# Designing a nanobody against a YgjP-like metallopeptidase domain

A tryptophan sits in a loop of this bacterial YgjP-like metallopeptidase domain-containing protein, near a short helix carrying two glutamates. These residues and the loops around them form the site for a 126-residue nanobody (VHH). All structures and binding outcomes here are computational estimates, and none has been measured.

Target sequence: MLNAVTKKSIAYWDDADDLRWAVRHWASKINVNLAEIHLRLMTQKWASISTRGRLTLNTELLEVPRHLGEYVIVHELVHLLVPNHGKVFKSFMSAYMPDWEVCDDALKDYVAIAR

Starting nanobody: QVQLVESGGGSVQAGGSLRLSCAASGNTFRIVAFGWFRQAPGKEREGVAALLTRSGITYYADSVKGRFTVSLDNAKNTVYLQMNSLKPEDTALYYCAAGRRIFFGRYLEEEAYDYWGQGTQVTVSA

Numbering runs sequentially along each chain rather than following an antibody scheme. At the start, the nanobody's CDR1 and CDR2 gather around target E63, while CDR3 reaches target W46, E60 and the stretch from Y110 to A112. Each round mutates the nanobody and compares the result with the parent sequence, the best design up to that point.

## 1. What happens with S55→D/I102→L?

The pair is predicted to bind far worse, and no reliable pose emerges. In the parent sequence, CDR2's S55 hydrogen-bonds to target E63 through both side chain and backbone, so an aspartate there may be repelled by the glutamate. CDR3's I102 lies against target W46, E60, E63, V64 and Y110, where leucine's different branching could fit poorly. Either mutation could be responsible, and neither is kept.

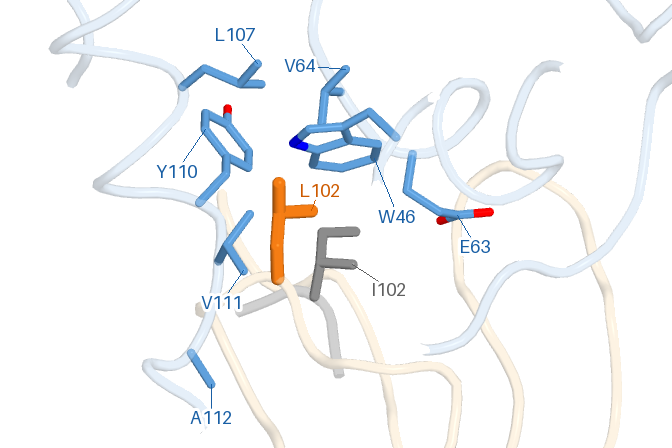
I102→L laid onto the earlier design's pose near target W46, E63, V64 and Y110, with the old side chain gray, the new one orange and target residues blue. These views use one predicted model apiece and draw its polar contacts as dashes; the text goes by what most predictions agree on, which may be fewer bonds.

## 2. What does F29→Y/R30→N do in CDR1?

Predicted affinity stays about the same. F29 only grazes target Y12, R30 only grazes target Y110, and neither replacement makes a lasting contact. Little is lost or gained at this edge of the interface, and the parent sequence stands.

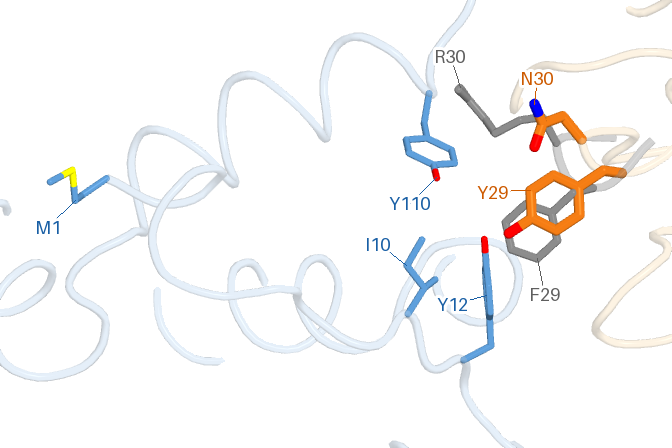
F29→Y/R30→N with target Y12 and Y110.

## 3. How does L52→I/F104→L fare?

It is computed to be highly unfavorable, leaving no dependable model of the complex. CDR2's L52 rests on target E60 and E63. CDR3's F104 covers target T43, Q44, K45, W46 and V111, and its backbone hydrogen-bonds to target E60. Both replacements are still hydrophobic, so shape may be the problem: isoleucine branches closer to the backbone, and leucine lacks a broad, flat ring. The pair is discarded.

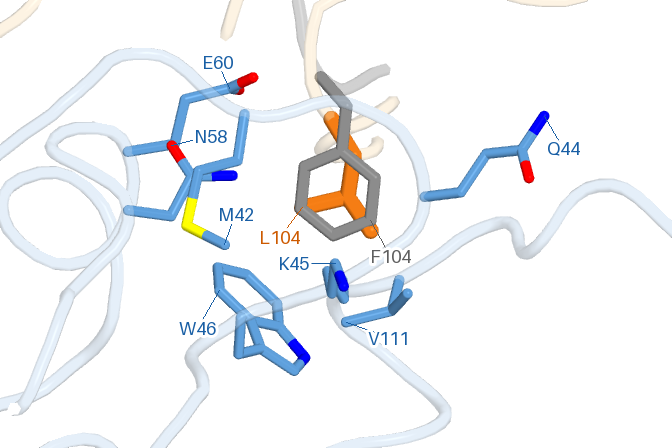
F104→L among target Q44, K45, W46, E60 and V111.

## 4. What about L52→Y/R54→H/F104→V?

Predicted affinity falls sharply, and again the nanobody cannot be placed with confidence. Tyrosine adds bulk where L52 meets the two glutamates, while valine offers much less surface than F104. Histidine shortens CDR2's R54, which lies against target Y12 and E63, and largely removes a positive charge beside that glutamate. Any of these could contribute, and all three are dropped.

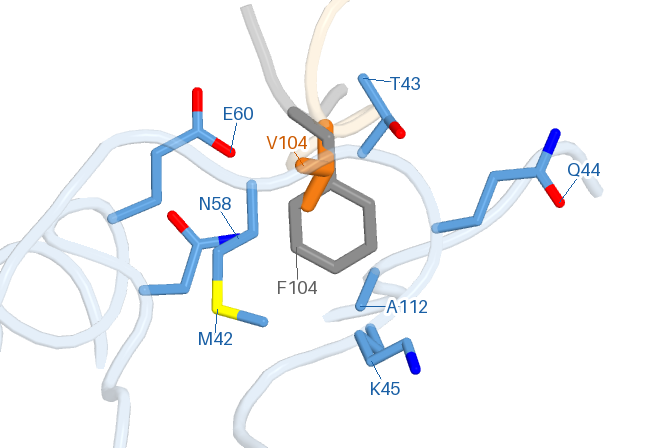
F104→V near target T43, Q44, K45 and E60.

## 5. How does the complex respond to I102→V/G105→S?

This CDR3 pair is predicted to bind better. The smaller V102 gives up side-chain contact with target E63, V64 and Y110, but still touches W46 and E60 and keeps its backbone hydrogen bonds to the backbone of Y110 and A112. S105 retains glycine's backbone bond to target E60 and adds one through its hydroxyl. An easier fit, the extra bond or both may account for the gain. Both mutations enter the parent sequence.

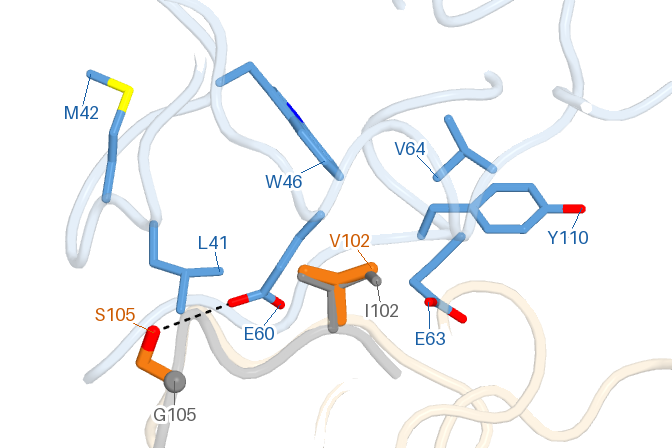
I102→V/G105→S with target W46, E60, E63 and Y110.

## 6. What comes of T53→S/F103→R?

Predicted affinity increases, although the contacts do not show why. In CDR2, serine only brushes target E63, as threonine did. In CDR3, arginine lies against target A112 just as phenylalanine did, so that contact evidently needs no aromatic ring. Both are carried forward.

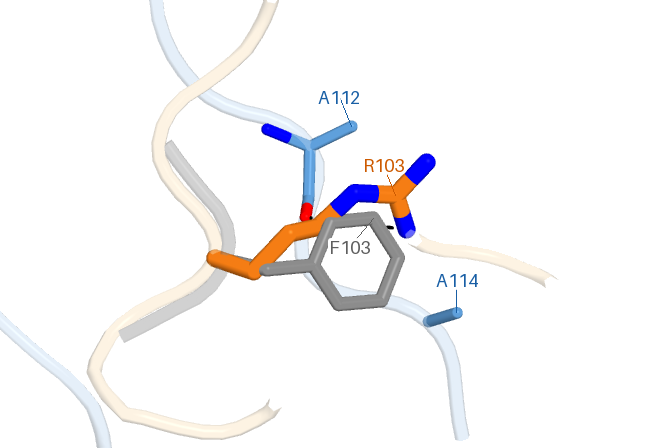
F103→R beside target A112 and A114.

## 7. What is the effect of V32→Y/R106→V?

The pair is predicted to destabilize the complex severely, with no trustworthy pose remaining. CDR1's V32 sits against target E63, where a much larger tyrosine may not fit. CDR3's R106 hardly reaches target A114, though replacing it could alter the loop's shape. Crowding at position 32 is plausible but is not tested separately, and the parent sequence is unchanged.

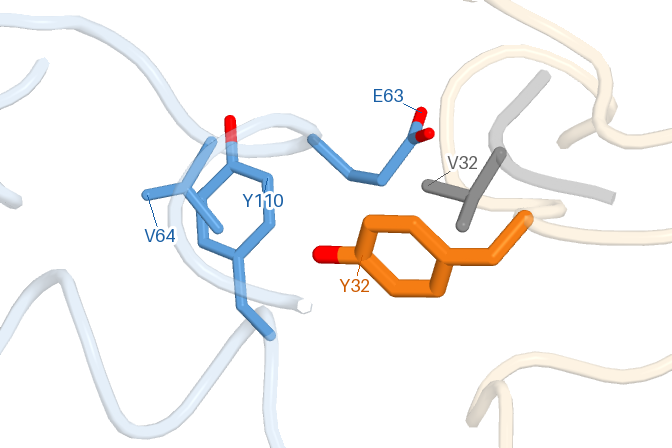
V32→Y near target E63, V64 and Y110.

## 8. Where does S105→K/E111→V lead?

The variant is predicted to bind worse. K105 reaches target L41, M42 and T43 and keeps the backbone bond to E60, but the serine hydroxyl's bond is gone. Nanobody position 111 has no stable target contact before or after. A long side chain may be awkward at 105 despite touching more residues, though an indirect effect from 111 is possible. Neither mutation is retained.

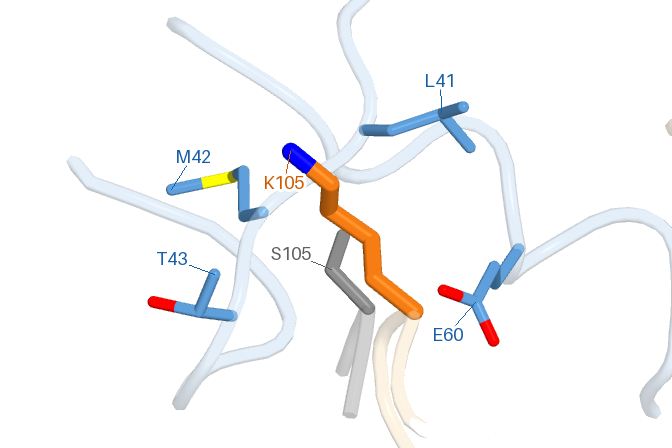
S105→K with target L41, M42, T43 and E60.

## 9. What follows from S55→A/Y59→F/E109→P?

Together they are predicted to strengthen binding. A55 loses serine's side-chain hydrogen bond to target E63 but keeps the backbone bond and the contact with target L62, and nanobody S53 now hydrogen-bonds to E63. In CDR2, F59 settles against target L41, which tyrosine scarcely touched, a sensible pairing of hydrophobic groups. CDR3's P109, like the glutamate it replaces, makes no persistent contact, though it may stiffen the loop.

The gain comes even though nanobody L52 loses its contact with target E60 and S105 loses its side-chain bond to the same residue. No single mutation can be credited, and all three join the parent sequence.

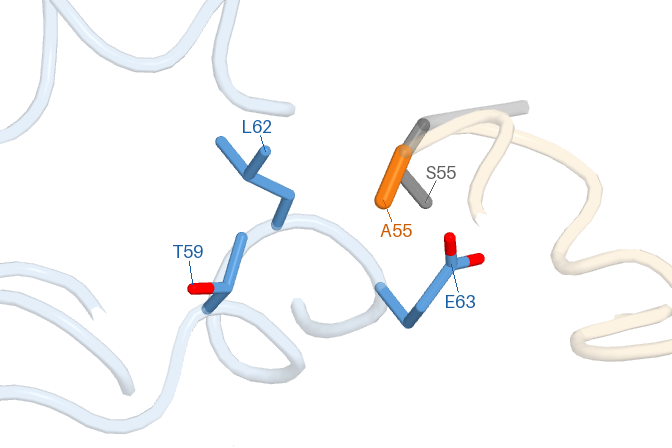
S55→A beside target T59, L62 and E63.

## 10. How does R30→S/S53→K/S105→L compare?

Predicted affinity decreases. R30 now rests on target Y110 in the parent sequence, and serine loses that contact. K53 gives up the hydrogen bond to target E63 and hardly touches it, despite their opposite charges. L105 keeps the backbone bond to target E60 and adds contact with L41 and M42, but as in round 8, a longer side chain there comes with no net benefit. The set is rejected.

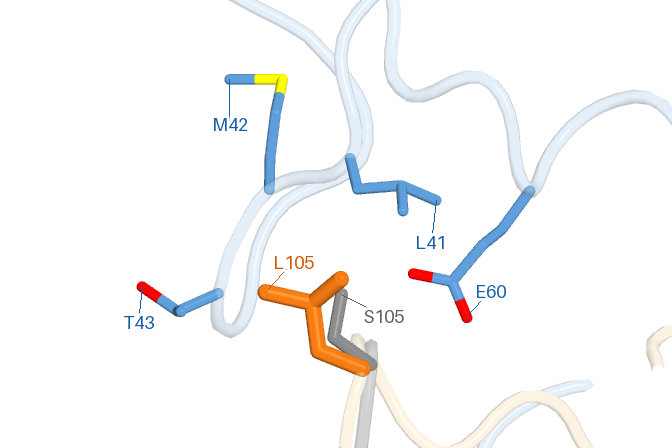
S105→L with target L41, M42, T43 and E60.

## 11. What does I57→S/Y107→L change?

It is predicted to weaken binding greatly. CDR2's I57 lies against target L41 and T59, whereas the small, polar serine just skims L41. CDR3's Y107 both leans on target E60 and hydrogen-bonds to it, while leucine has no hydroxyl and holds no contact at all. Losing a hydrophobic patch and a polar anchor together probably explains the drop, so I57 and Y107 stay.

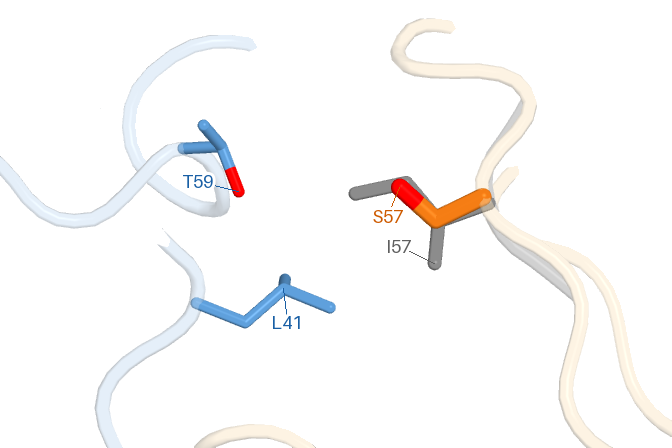
I57→S near target L41 and T59.

## 12. How does V32→D/L52→I turn out?

The computed effect is strongly unfavorable, and no convincing pose is found. V32 and L52 both press against target E63. Aspartate would bring a negative charge up to that glutamate, and isoleucine would reshape the neighboring surface. L52→I also features in round 3, but never alone, so its share is uncertain. The parent sequence is retained.

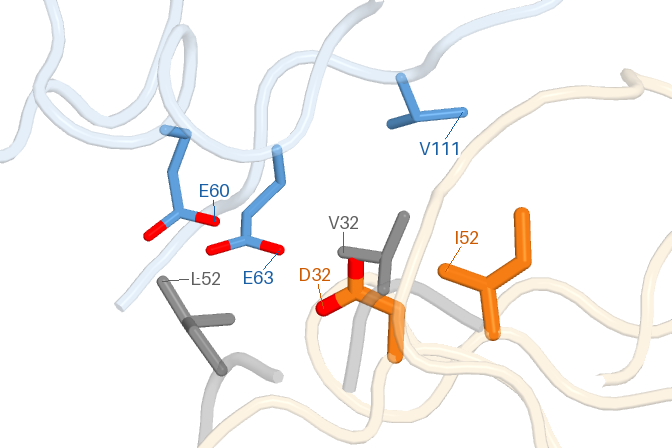
V32→D/L52→I with target E60, E63 and V111.

## 13. What results from R54→K/R103→Y/F104→L?

This variant is predicted to bind much worse. K54 preserves arginine's contacts with target Y12 and E63, and Y103 still touches target A112. L104 still meets target T43, Q44, W46 and V111, but loses K45 and the backbone bond to E60.

Other nanobody residues shift too. R101 trades its packing against target Y110 and V111 for a hydrogen bond to the V111 backbone, while L52 gains contact with target E60 and V102 with target Y110. The missing ring at 104 is the likeliest cause, consistent with rounds 3 and 4, though it is not isolated. None of the three is kept.

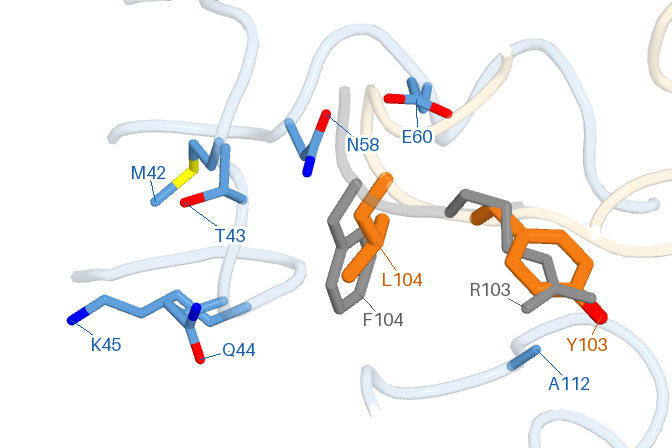
F104→L/R103→Y near target T43, Q44, K45, E60 and A112.

## 14. What is the outcome of F29→L/S105→T?

Predicted binding is essentially unchanged. L29 makes firmer contact with target Y12 than phenylalanine does, and T105 adds contact with target L41 while keeping the backbone bond to E60. Threonine seems small enough to be tolerated here, but the added contacts bring no clear advantage, and the parent sequence stays.

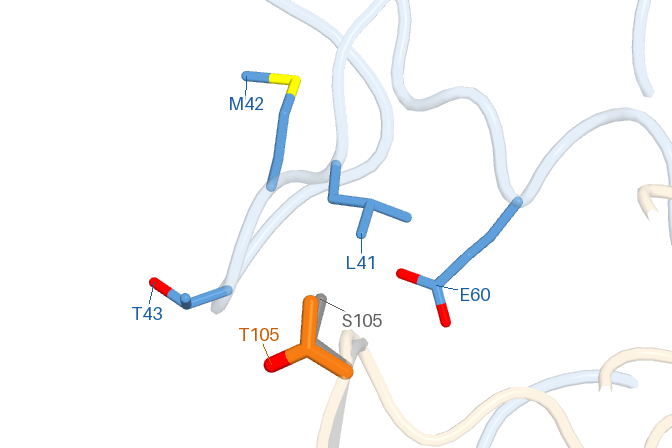
S105→T with target L41, M42, T43 and E60.

## 15. What happens with L52→S/F59→Y?

The pair is predicted to weaken binding. S52 replaces leucine's packing against target E63 with a hydrogen bond, while nanobody S53 loses its own bond to E63, so one polar contact is merely exchanged for another. Y59 only grazes target L41 and E60, giving up phenylalanine's firmer contact with L41. Reduced hydrophobic packing at both positions may explain the decline, and the pair is set aside.

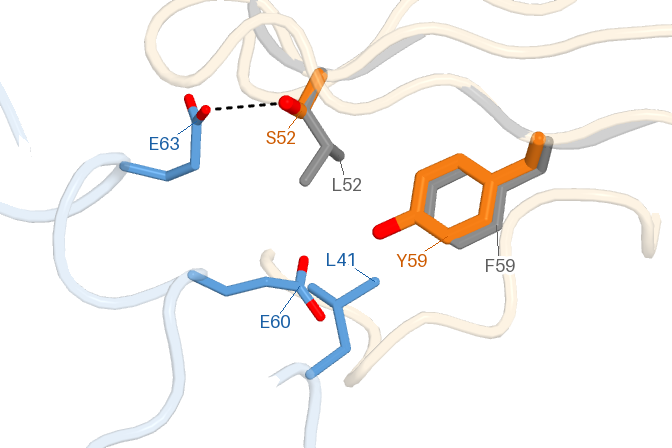
L52→S/F59→Y with target L41, E60 and E63.

## What does this target want from a binder?

The best design is the one from round 9, carrying T53→S/S55→A/Y59→F/I102→V/F103→R/G105→S/E109→P. It is predicted to bind far better than the starting nanobody, and its interface is modelled with confidence.

Final nanobody: QVQLVESGGGSVQAGGSLRLSCAASGNTFRIVAFGWFRQAPGKEREGVAALLSRAGITFYADSVKGRFTVSLDNAKNTVYLQMNSLKPEDTALYYCAAGRRVRFSRYLPEEAYDYWGQGTQVTVSA

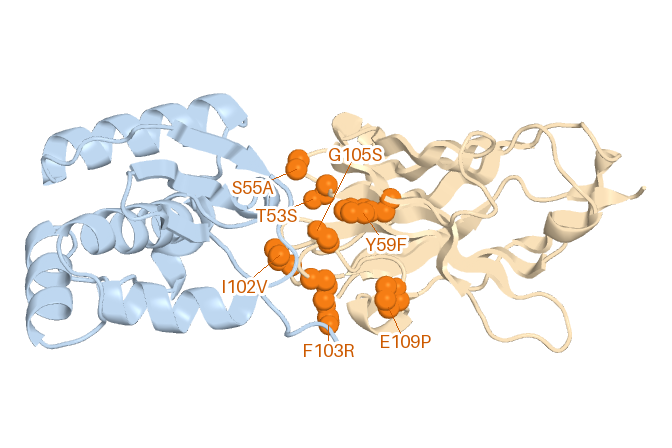
The whole final complex, with the target pale blue, the nanobody pale orange and the side chains that differ from the start as orange spheres.

Because the mutations come in groups, preferences at individual positions are inferences. In CDR3, the predictions favor an aromatic F104 across target T43 to W46 and V111, and a compact V102 against target W46, with its backbone bonded to target Y110 and A112. Nanobody R101 and R103 lie along the same stretch of the target. Target E60 is held by the backbones of F104 and a small residue at 105, and by the hydroxyl-bearing ring of Y107.

Around target E63, the predictions favor aliphatic V32 and L52, small residues at 53 and 55, and R54 extending to target Y12. Hydrophobic I57 and F59 cover target L41, while nanobody position 29 appears tolerant.

The predictions argue against acidic residues near target E63, bulky rings at nanobody positions 32 and 52, long side chains at 105, and removing the rings at 104 or 107. Preserving the close fit around the two glutamates and the tryptophan appears to matter more than adding contacts at the edges.